# Designing a nanobody against a PEGA domain-containing protein

The target is a PEGA domain-containing protein from Bacteroidota, and the surface covered by the nanobody is mostly loop. One stretch offers small nonpolar residues, exposed backbone and an acidic side chain. A second loop contributes a lysine and a tyrosine, and a little helix and strand complete the site.

Target sequence: MKKQYLLIWLLCLPLLSLAQQKEGRLQLSYAFTGIKEGYNHQEKVDLYLNDKLIYSGPAAAMDEKRAMDVSLPPGTWELRLESWEWYDEQWEAQTVANGYNIDAVWTSTIKVKKKKKLKIDLEFDIAQNEIREL

Starting binder: QVQLVESGGGLVQPGGSLRLSCVASGFTSDVYLSNWFRQAPGKEREFVAGVNYNNGKTYYADSVKGRFTVSRDDAKNTVYLQMNSLKPEDTGVYYCKRYYWNPRDSLWGQGTQVTVSS

Structure prediction before any mutation:
Amino acid sequence: MKKQYLLIWLLCLPLLSLAQQKEGRLQLSYAFTGIKEGYNHQEKVDLYLNDKLIYSGPAAAMDEKRAMDVSLPPGTWELRLESWEWYDEQWEAQTVANGYNIDAVWTSTIKVKKKKKLKIDLEFDIAQNEIREL
Amino acid sequence: QVQLVESGGGLVQPGGSLRLSCVASGFTSDVYLSNWFRQAPGKEREFVAGVNYNNGKTYYADSVKGRFTVSRDDAKNTVYLQMNSLKPEDTGVYYCKRYYWNPRDSLWGQGTQVTVSS
């Protein structure tokens, strides 16, 4: 009876501790600038990690700065952030192919470290057709 | 009234070249973007290339990068698509589309046929 309880306790504790220690954090903020008067529409972003969707942000007006805080496994990852605009009763990718003044698609290779926070701040300058890391 | 007319399509062998033109008639002072699209039979119209008038940046679909070049001649109100190293998969009707600020609107051309075949 004593031995059996001790073995069960030893097996449960490491699993919880290991899971909590494995992740890093990504804090990503973004803002749109150079918005033409009358074009401050609802916008949302999708964030992909190695082509897999991992975050879909809430919709808000383009002139509202937004941020996300995402826990990720350690490693080297390919990020892609895609902006979508509410137009004609549907979400449309904010790209040149869809007739927008900017390709609002940002990609980066990042390294996530265990128990570390990575902070990225983006500016999507619509008037200049530029994406800048601040 | 503004109209867009594409020209320069035709029949060409694989590996050949064509230059398409898109001429706008009428006044077009508020254009910010000109795009090329193509449509093969039974398929949806797909983006090929574009040019932004604010900064001159050009954009290409992955399937045409390195082979196609979009350019413009503002004095002639014309946008070009230079198509090199043509493949049978490039066959289709090519359309230009222009986008305007005031009022926000867009306009399609009527299309020009490109056929790549031996």

All structures and outcomes here are computed, and none has been tested by experiment. Each trial makes one replacement in the template, meaning the best design so far. The binder's three recognition loops are called CDR1, CDR2 and CDR3.

## Trial 1: Y to F at position 59

The binder's Y59, in CDR2, rests against target V96 and D103 and hydrogen-bonds to target N129. What happens without its hydroxyl?

Prediction: The replacement is neutral, and the template stays. F59 keeps the ring contacts, while binder N55 picks up a hydrogen bond to target N129. The hydroxyl appears dispensable.

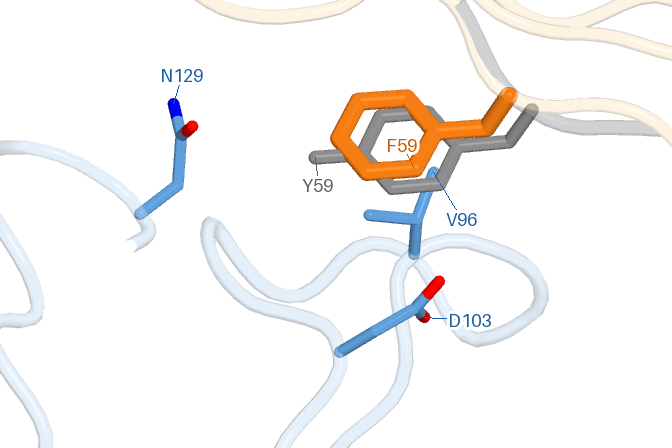
Y to F at position 59, with the old side chain gray, the new one orange, and target V96, D103 and N129 blue. Throughout, dashed lines are the polar contacts of just the one model drawn; the text goes by what most predictions agree on, which may be fewer bonds.

## Trial 2: R to H at position 104

In CDR3, binder R104 lies against target Y39. How does a shorter, mostly uncharged histidine compare?

Prediction: It ranks about the same and is not kept. H104 meets target Y87 and hydrogen-bonds to target E92. Binder W101 loses its packing, while binder N102 and P103 take over against target Y39, suggesting that this loop has comparable ways to settle.

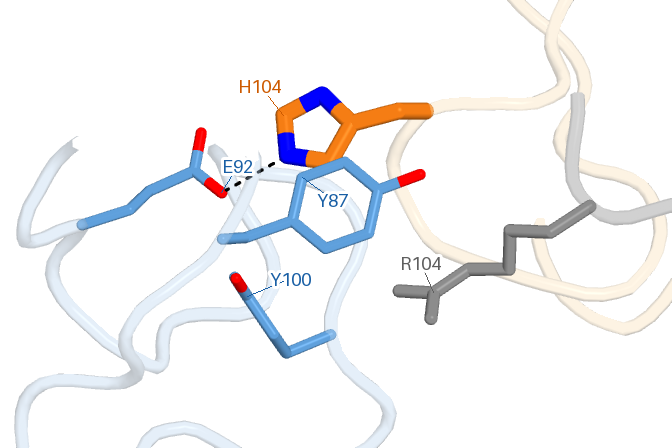
R to H at position 104, with the old binder laid onto the new pose beside target Y87, E92 and Y100.

## Trial 3: Y to H at position 32

Binder Y32, in CDR1, hydrogen-bonds to the backbone of target G99 and leans on target N101. Can a smaller polar ring do this job?

Prediction: Predicted affinity falls sharply. Yet H32 keeps both interactions and adds a hydrogen bond to target N101, so the contacts do not explain the loss.

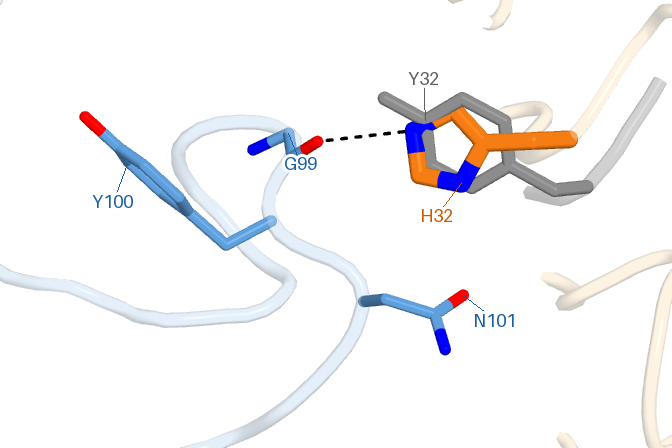
Y to H at position 32, beside target G99, Y100 and N101.

## Trial 4: Y to L at position 59

Binder Y59 covers target V96 and D103 and bonds to target N129. What does a branched, nonaromatic side chain do here?

Prediction: The design ranks worse. L59 still touches target V96 and D103 but cannot make the hydrogen bond. Phenylalanine gives up that bond harmlessly, so leucine's shape is the likelier problem.

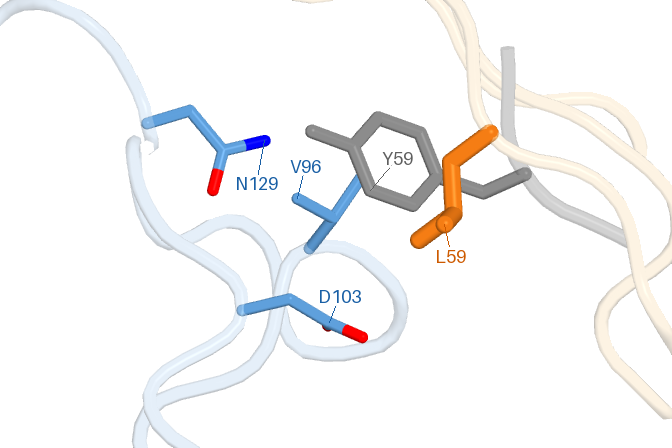
Y to L at position 59, with target V96, D103 and N129.

## Trial 5: Y to F at position 32

Binder Y32 contacts target N101 and bonds to the backbone of target G99. Is its ring alone enough?

Prediction: The replacement is predicted to be very harmful. F32 touches target G99 but loses the hydrogen bond and the contact with target N101. Since histidine bonds here and also fares badly, the site probably needs tyrosine's particular combination of ring and hydroxyl.

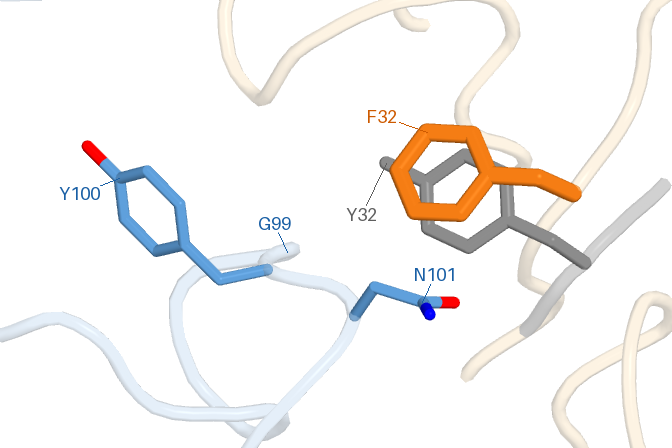
Y to F at position 32, near target G99, Y100 and N101.

## Trial 6: Y to H at position 99

The binder's Y99, in CDR3, lies against target G99. How does histidine fare in its place?

Prediction: This is a far poorer predicted binder, and it cannot be placed reliably on the target. Glycine leaves the backbone accessible to a broad ring, which tyrosine may supply better, but the uncertain pose cannot confirm this.

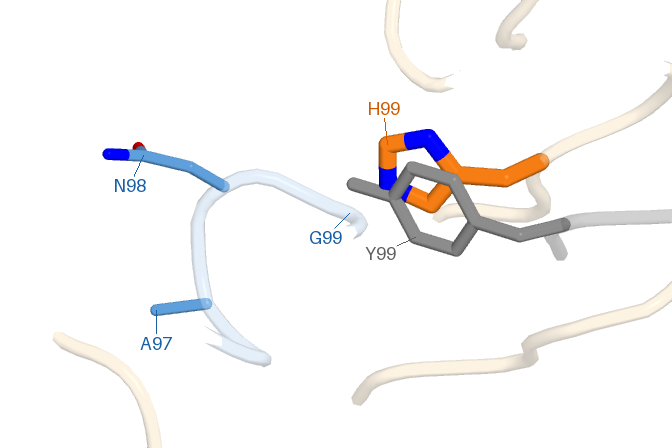
Y to H at position 99, with target A97, N98 and G99.

## Trial 7: L to Y at position 33

Binder L33, in CDR1, nestles against target V96 and G99. What follows from putting an aromatic ring there?

Prediction: The variant ranks far worse. No dependable binding arrangement emerges, perhaps because tyrosine is too bulky for the space that leucine fills.

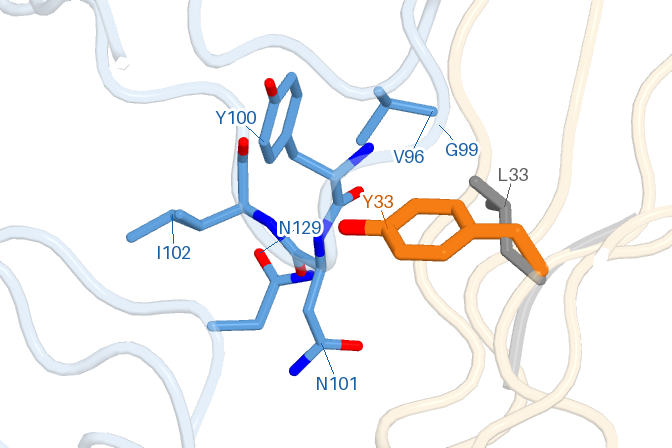
L to Y at position 33, laid onto the earlier design's pose among target V96, G99, Y100, N101, I102 and N129.

## Trial 8: N to V at position 35

Binder N35, in CDR1, hydrogen-bonds to the backbone of target V96. Can nonpolar valine stand in?

Prediction: The replacement is predicted to be deleterious. V35 only grazes target V96, and its side chain cannot hydrogen-bond. This likely leaves a polar backbone group on the target without a partner.

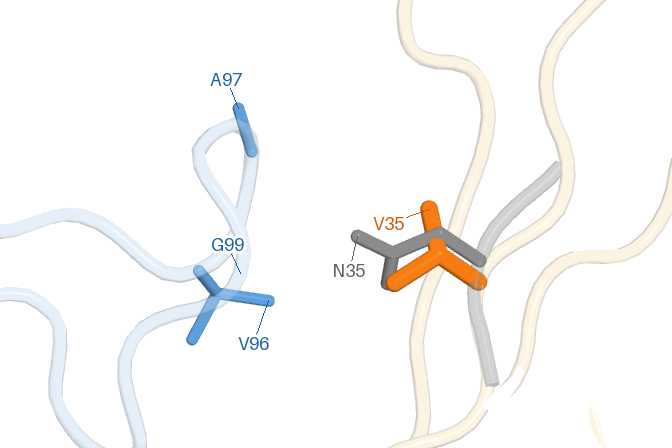
N to V at position 35, facing target V96, A97 and G99.

## Trial 9: N to I at position 52

In CDR2, binder N52 hydrogen-bonds to both the backbone and the side chain of target N101. Can nonpolar isoleucine take its place?

Prediction: Predicted affinity rises, and this design becomes the template. I52 gives up the hydrogen bonds and presses against target N101. Polar groups must shed water to pair at an interface, so the old bonds may have been worth less than a close nonpolar fit.

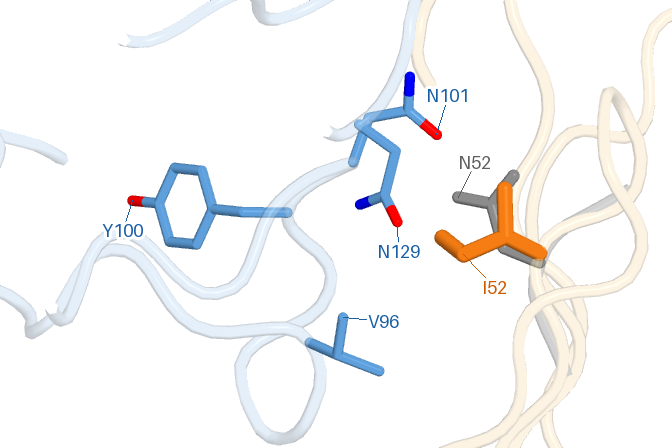
N to I at position 52, among target V96, Y100, N101 and N129.

## Trial 10: Y to S at position 59

In the new template, binder Y59 touches target V96 and D103, with no bond to target N129. What if it shrinks to serine?

Prediction: The change is predicted to be harmless, though it is not carried forward. S59 still meets target V96 and hydrogen-bonds to target D103. Binder I52 also reaches target V96, and binder K57 forms a salt bridge with target E130. These gains may offset the missing ring.

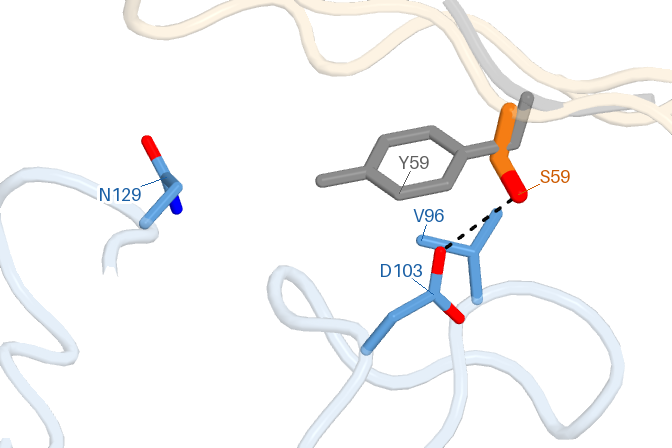
Y to S at position 59, beside target V96, D103 and N129.

## Trial 11: N to M at position 35

Binder N35 still bonds to the backbone of target V96. How does a long, flexible methionine compare?

Prediction: Modelled affinity drops steeply. M35 makes contact with target V96 and A97, but the backbone bond is gone. Together with the valine result, this suggests that nonpolar contact cannot substitute for that bond.

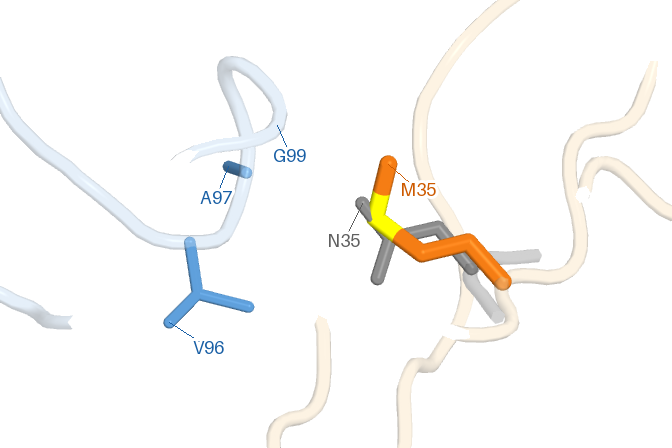
N to M at position 35, with target V96, A97 and G99.

## Trial 12: I to V at position 52

Binder I52 sits against target N101. Does trimming it by one carbon matter?

Prediction: The ranking is essentially unchanged, and I52 remains in the template. V52 touches the same target residue, so either branched nonpolar side chain seems to serve.

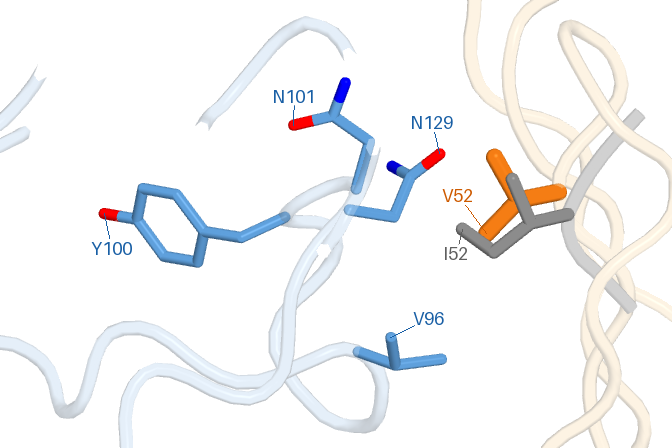
I to V at position 52, near target V96, Y100, N101 and N129.

## Trial 13: L to I at position 33

Binder L33 fits against target V96 and G99. What is the effect of moving its branch point while keeping its size?

Prediction: The replacement is predicted to be strongly deleterious. I33 reaches the same target residues, but other contacts shift: binder Y32 loses target N101, and the binder's framework residue F47 loses target V96. Branching next to the backbone may disturb the fit of these neighbours.

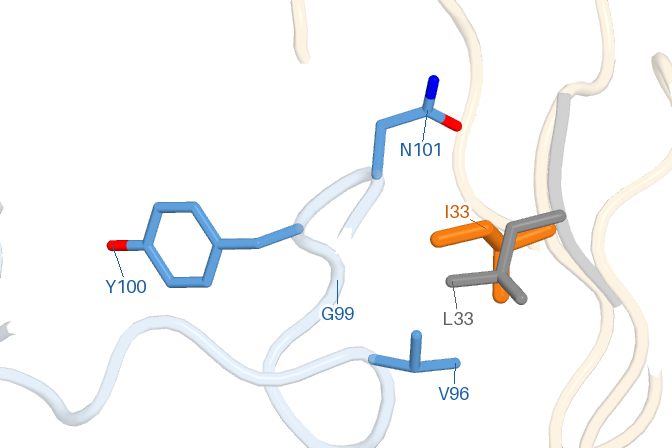
L to I at position 33, with target V96, G99, Y100 and N101.

## Trial 14: N to V at position 54

In the template, binder N54 of CDR2 hydrogen-bonds to the backbone of target A127. What does valine do here?

Prediction: The variant is a better predicted binder and becomes the template, with I52 retained. V54 rests on target Q128, binder I52 gains contact with target V96, and binder N55 settles against target N129 and bonds to its backbone. The benefit may come from closer seating of the whole loop.

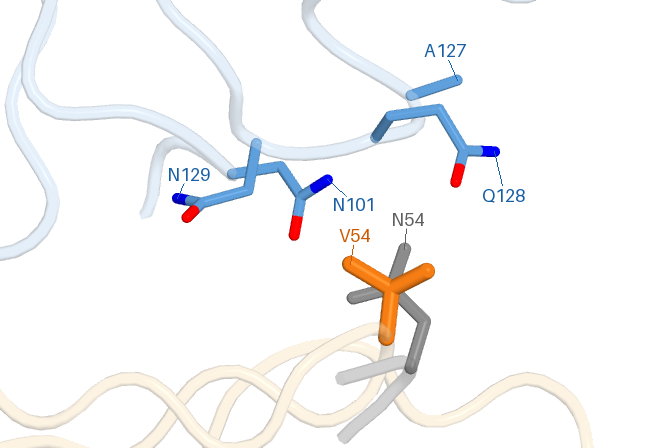
N to V at position 54, beside target N101, A127, Q128 and N129.

## Trial 15: Y to R at position 59

Binder Y59 now touches target V96 and D103 and again bonds to target N129. How does a positive charge fare here?

Prediction: The design ranks far worse, with no trustworthy pose. Although arginine could in principle pair with target D103, its long, charged side chain may be hard to accommodate beside target V96.

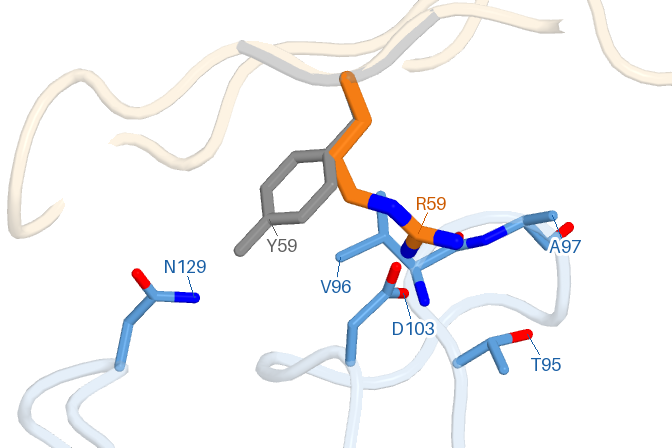
Y to R at position 59, laid onto the earlier design's pose with target T95, V96, A97, D103 and N129.

## Trial 16: Y to D at position 59

What if binder Y59, with the same contacts to target V96, D103 and N129, gives way to a negative charge?

Prediction: Expected affinity falls. D59 loses tyrosine's contacts and sits close to the negatively charged target D103, so repulsion probably contributes.

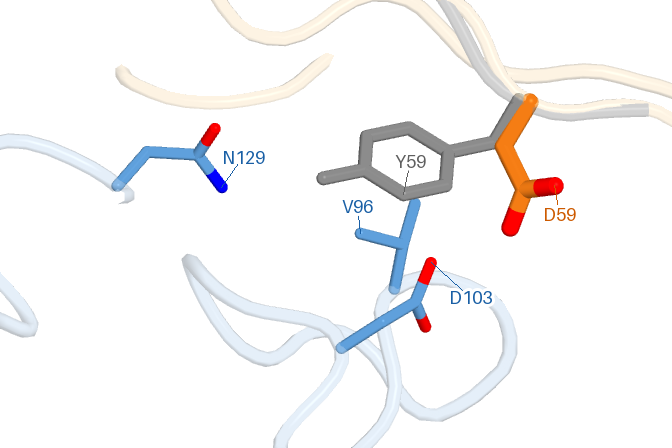
Y to D at position 59, near target V96, D103 and N129.

## Trial 17: P to F at position 103

Binder P103, in CDR3, only brushes target Y39. Does a large aromatic side chain make a difference?

Prediction: The replacement is predicted to be neutral, and the template stands. F103 makes similarly faint contact with target Y39, so the added bulk seems to find little to engage.

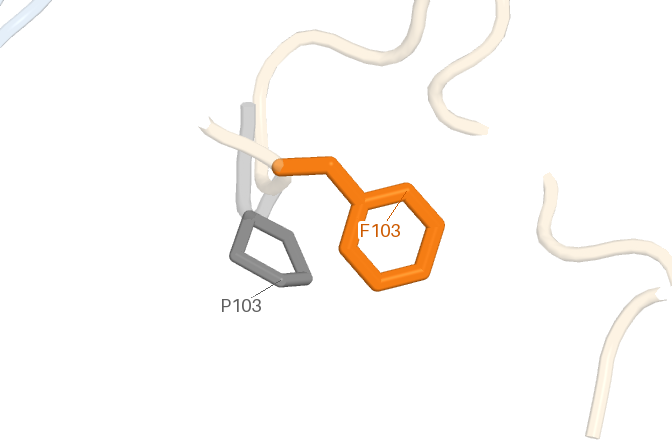
P to F at position 103, with no target residue near enough to draw.

## Trial 18: L to A at position 33

Binder L33 contacts target V96 and G99. What happens when it is cut back to a methyl group?

Prediction: The result is a much poorer predicted binder whose position on the target is uncertain. Alanine may leave a gap. With tyrosine and isoleucine also costly, both size and shape appear to matter here.

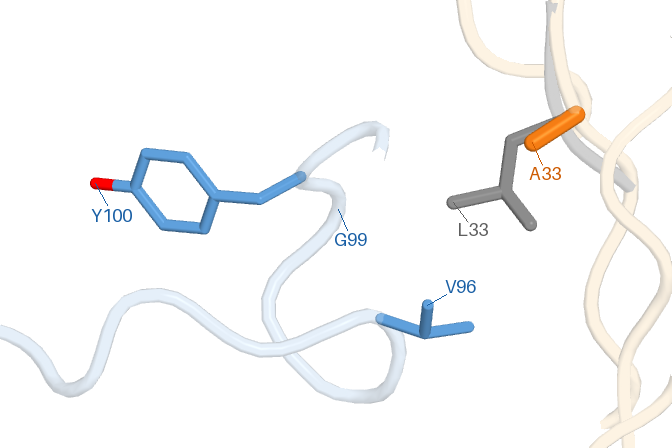
L to A at position 33, laid onto the earlier design's pose beside target V96, G99 and Y100.

## The final design

The best design carries N to I at position 52 and N to V at position 54. It ranks far better than the start, and its interface is predicted with confidence.

Final binder: QVQLVESGGGLVQPGGSLRLSCVASGFTSDVYLSNWFRQAPGKEREFVAGVIYVNGKTYYADSVKGRFTVSRDDAKNTVYLQMNSLKPEDTGVYYCKRYYWNPRDSLWGQGTQVTVSS

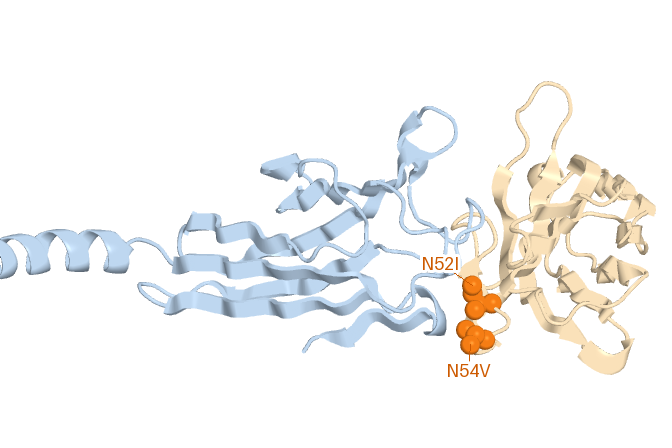
The whole final complex, with the target pale blue, the binder pale orange and the side chains that differ from the start as orange spheres.

## What this target wants from a binder

The predictions favor a precise fit to the target loop from V96 to N101. On the binder, that means tyrosine at 32 and 99, leucine at 33, and asparagine at 35 to hydrogen-bond with the target backbone. Every replacement tried at these positions ranks worse, even chemically similar ones.

In CDR2, they favor branched nonpolar side chains: isoleucine or valine at 52 against target N101, and valine at 54 against target Q128. Trading a hydrogen bond for nonpolar contact is thus predicted to help at 52 and 54 but harm at 35, so each bond needs judging in its own setting.

Binder position 59 accepts tyrosine, phenylalanine or serine in the templates tested, while leucine, aspartate and especially arginine are best avoided. Binder W101 lies against target K36, Y39 and N101, though no replacement tests its importance. Binder positions 103 and 104 each tolerate the one change tried, so the predictions leave more freedom there than at 32, 33, 35 and 99.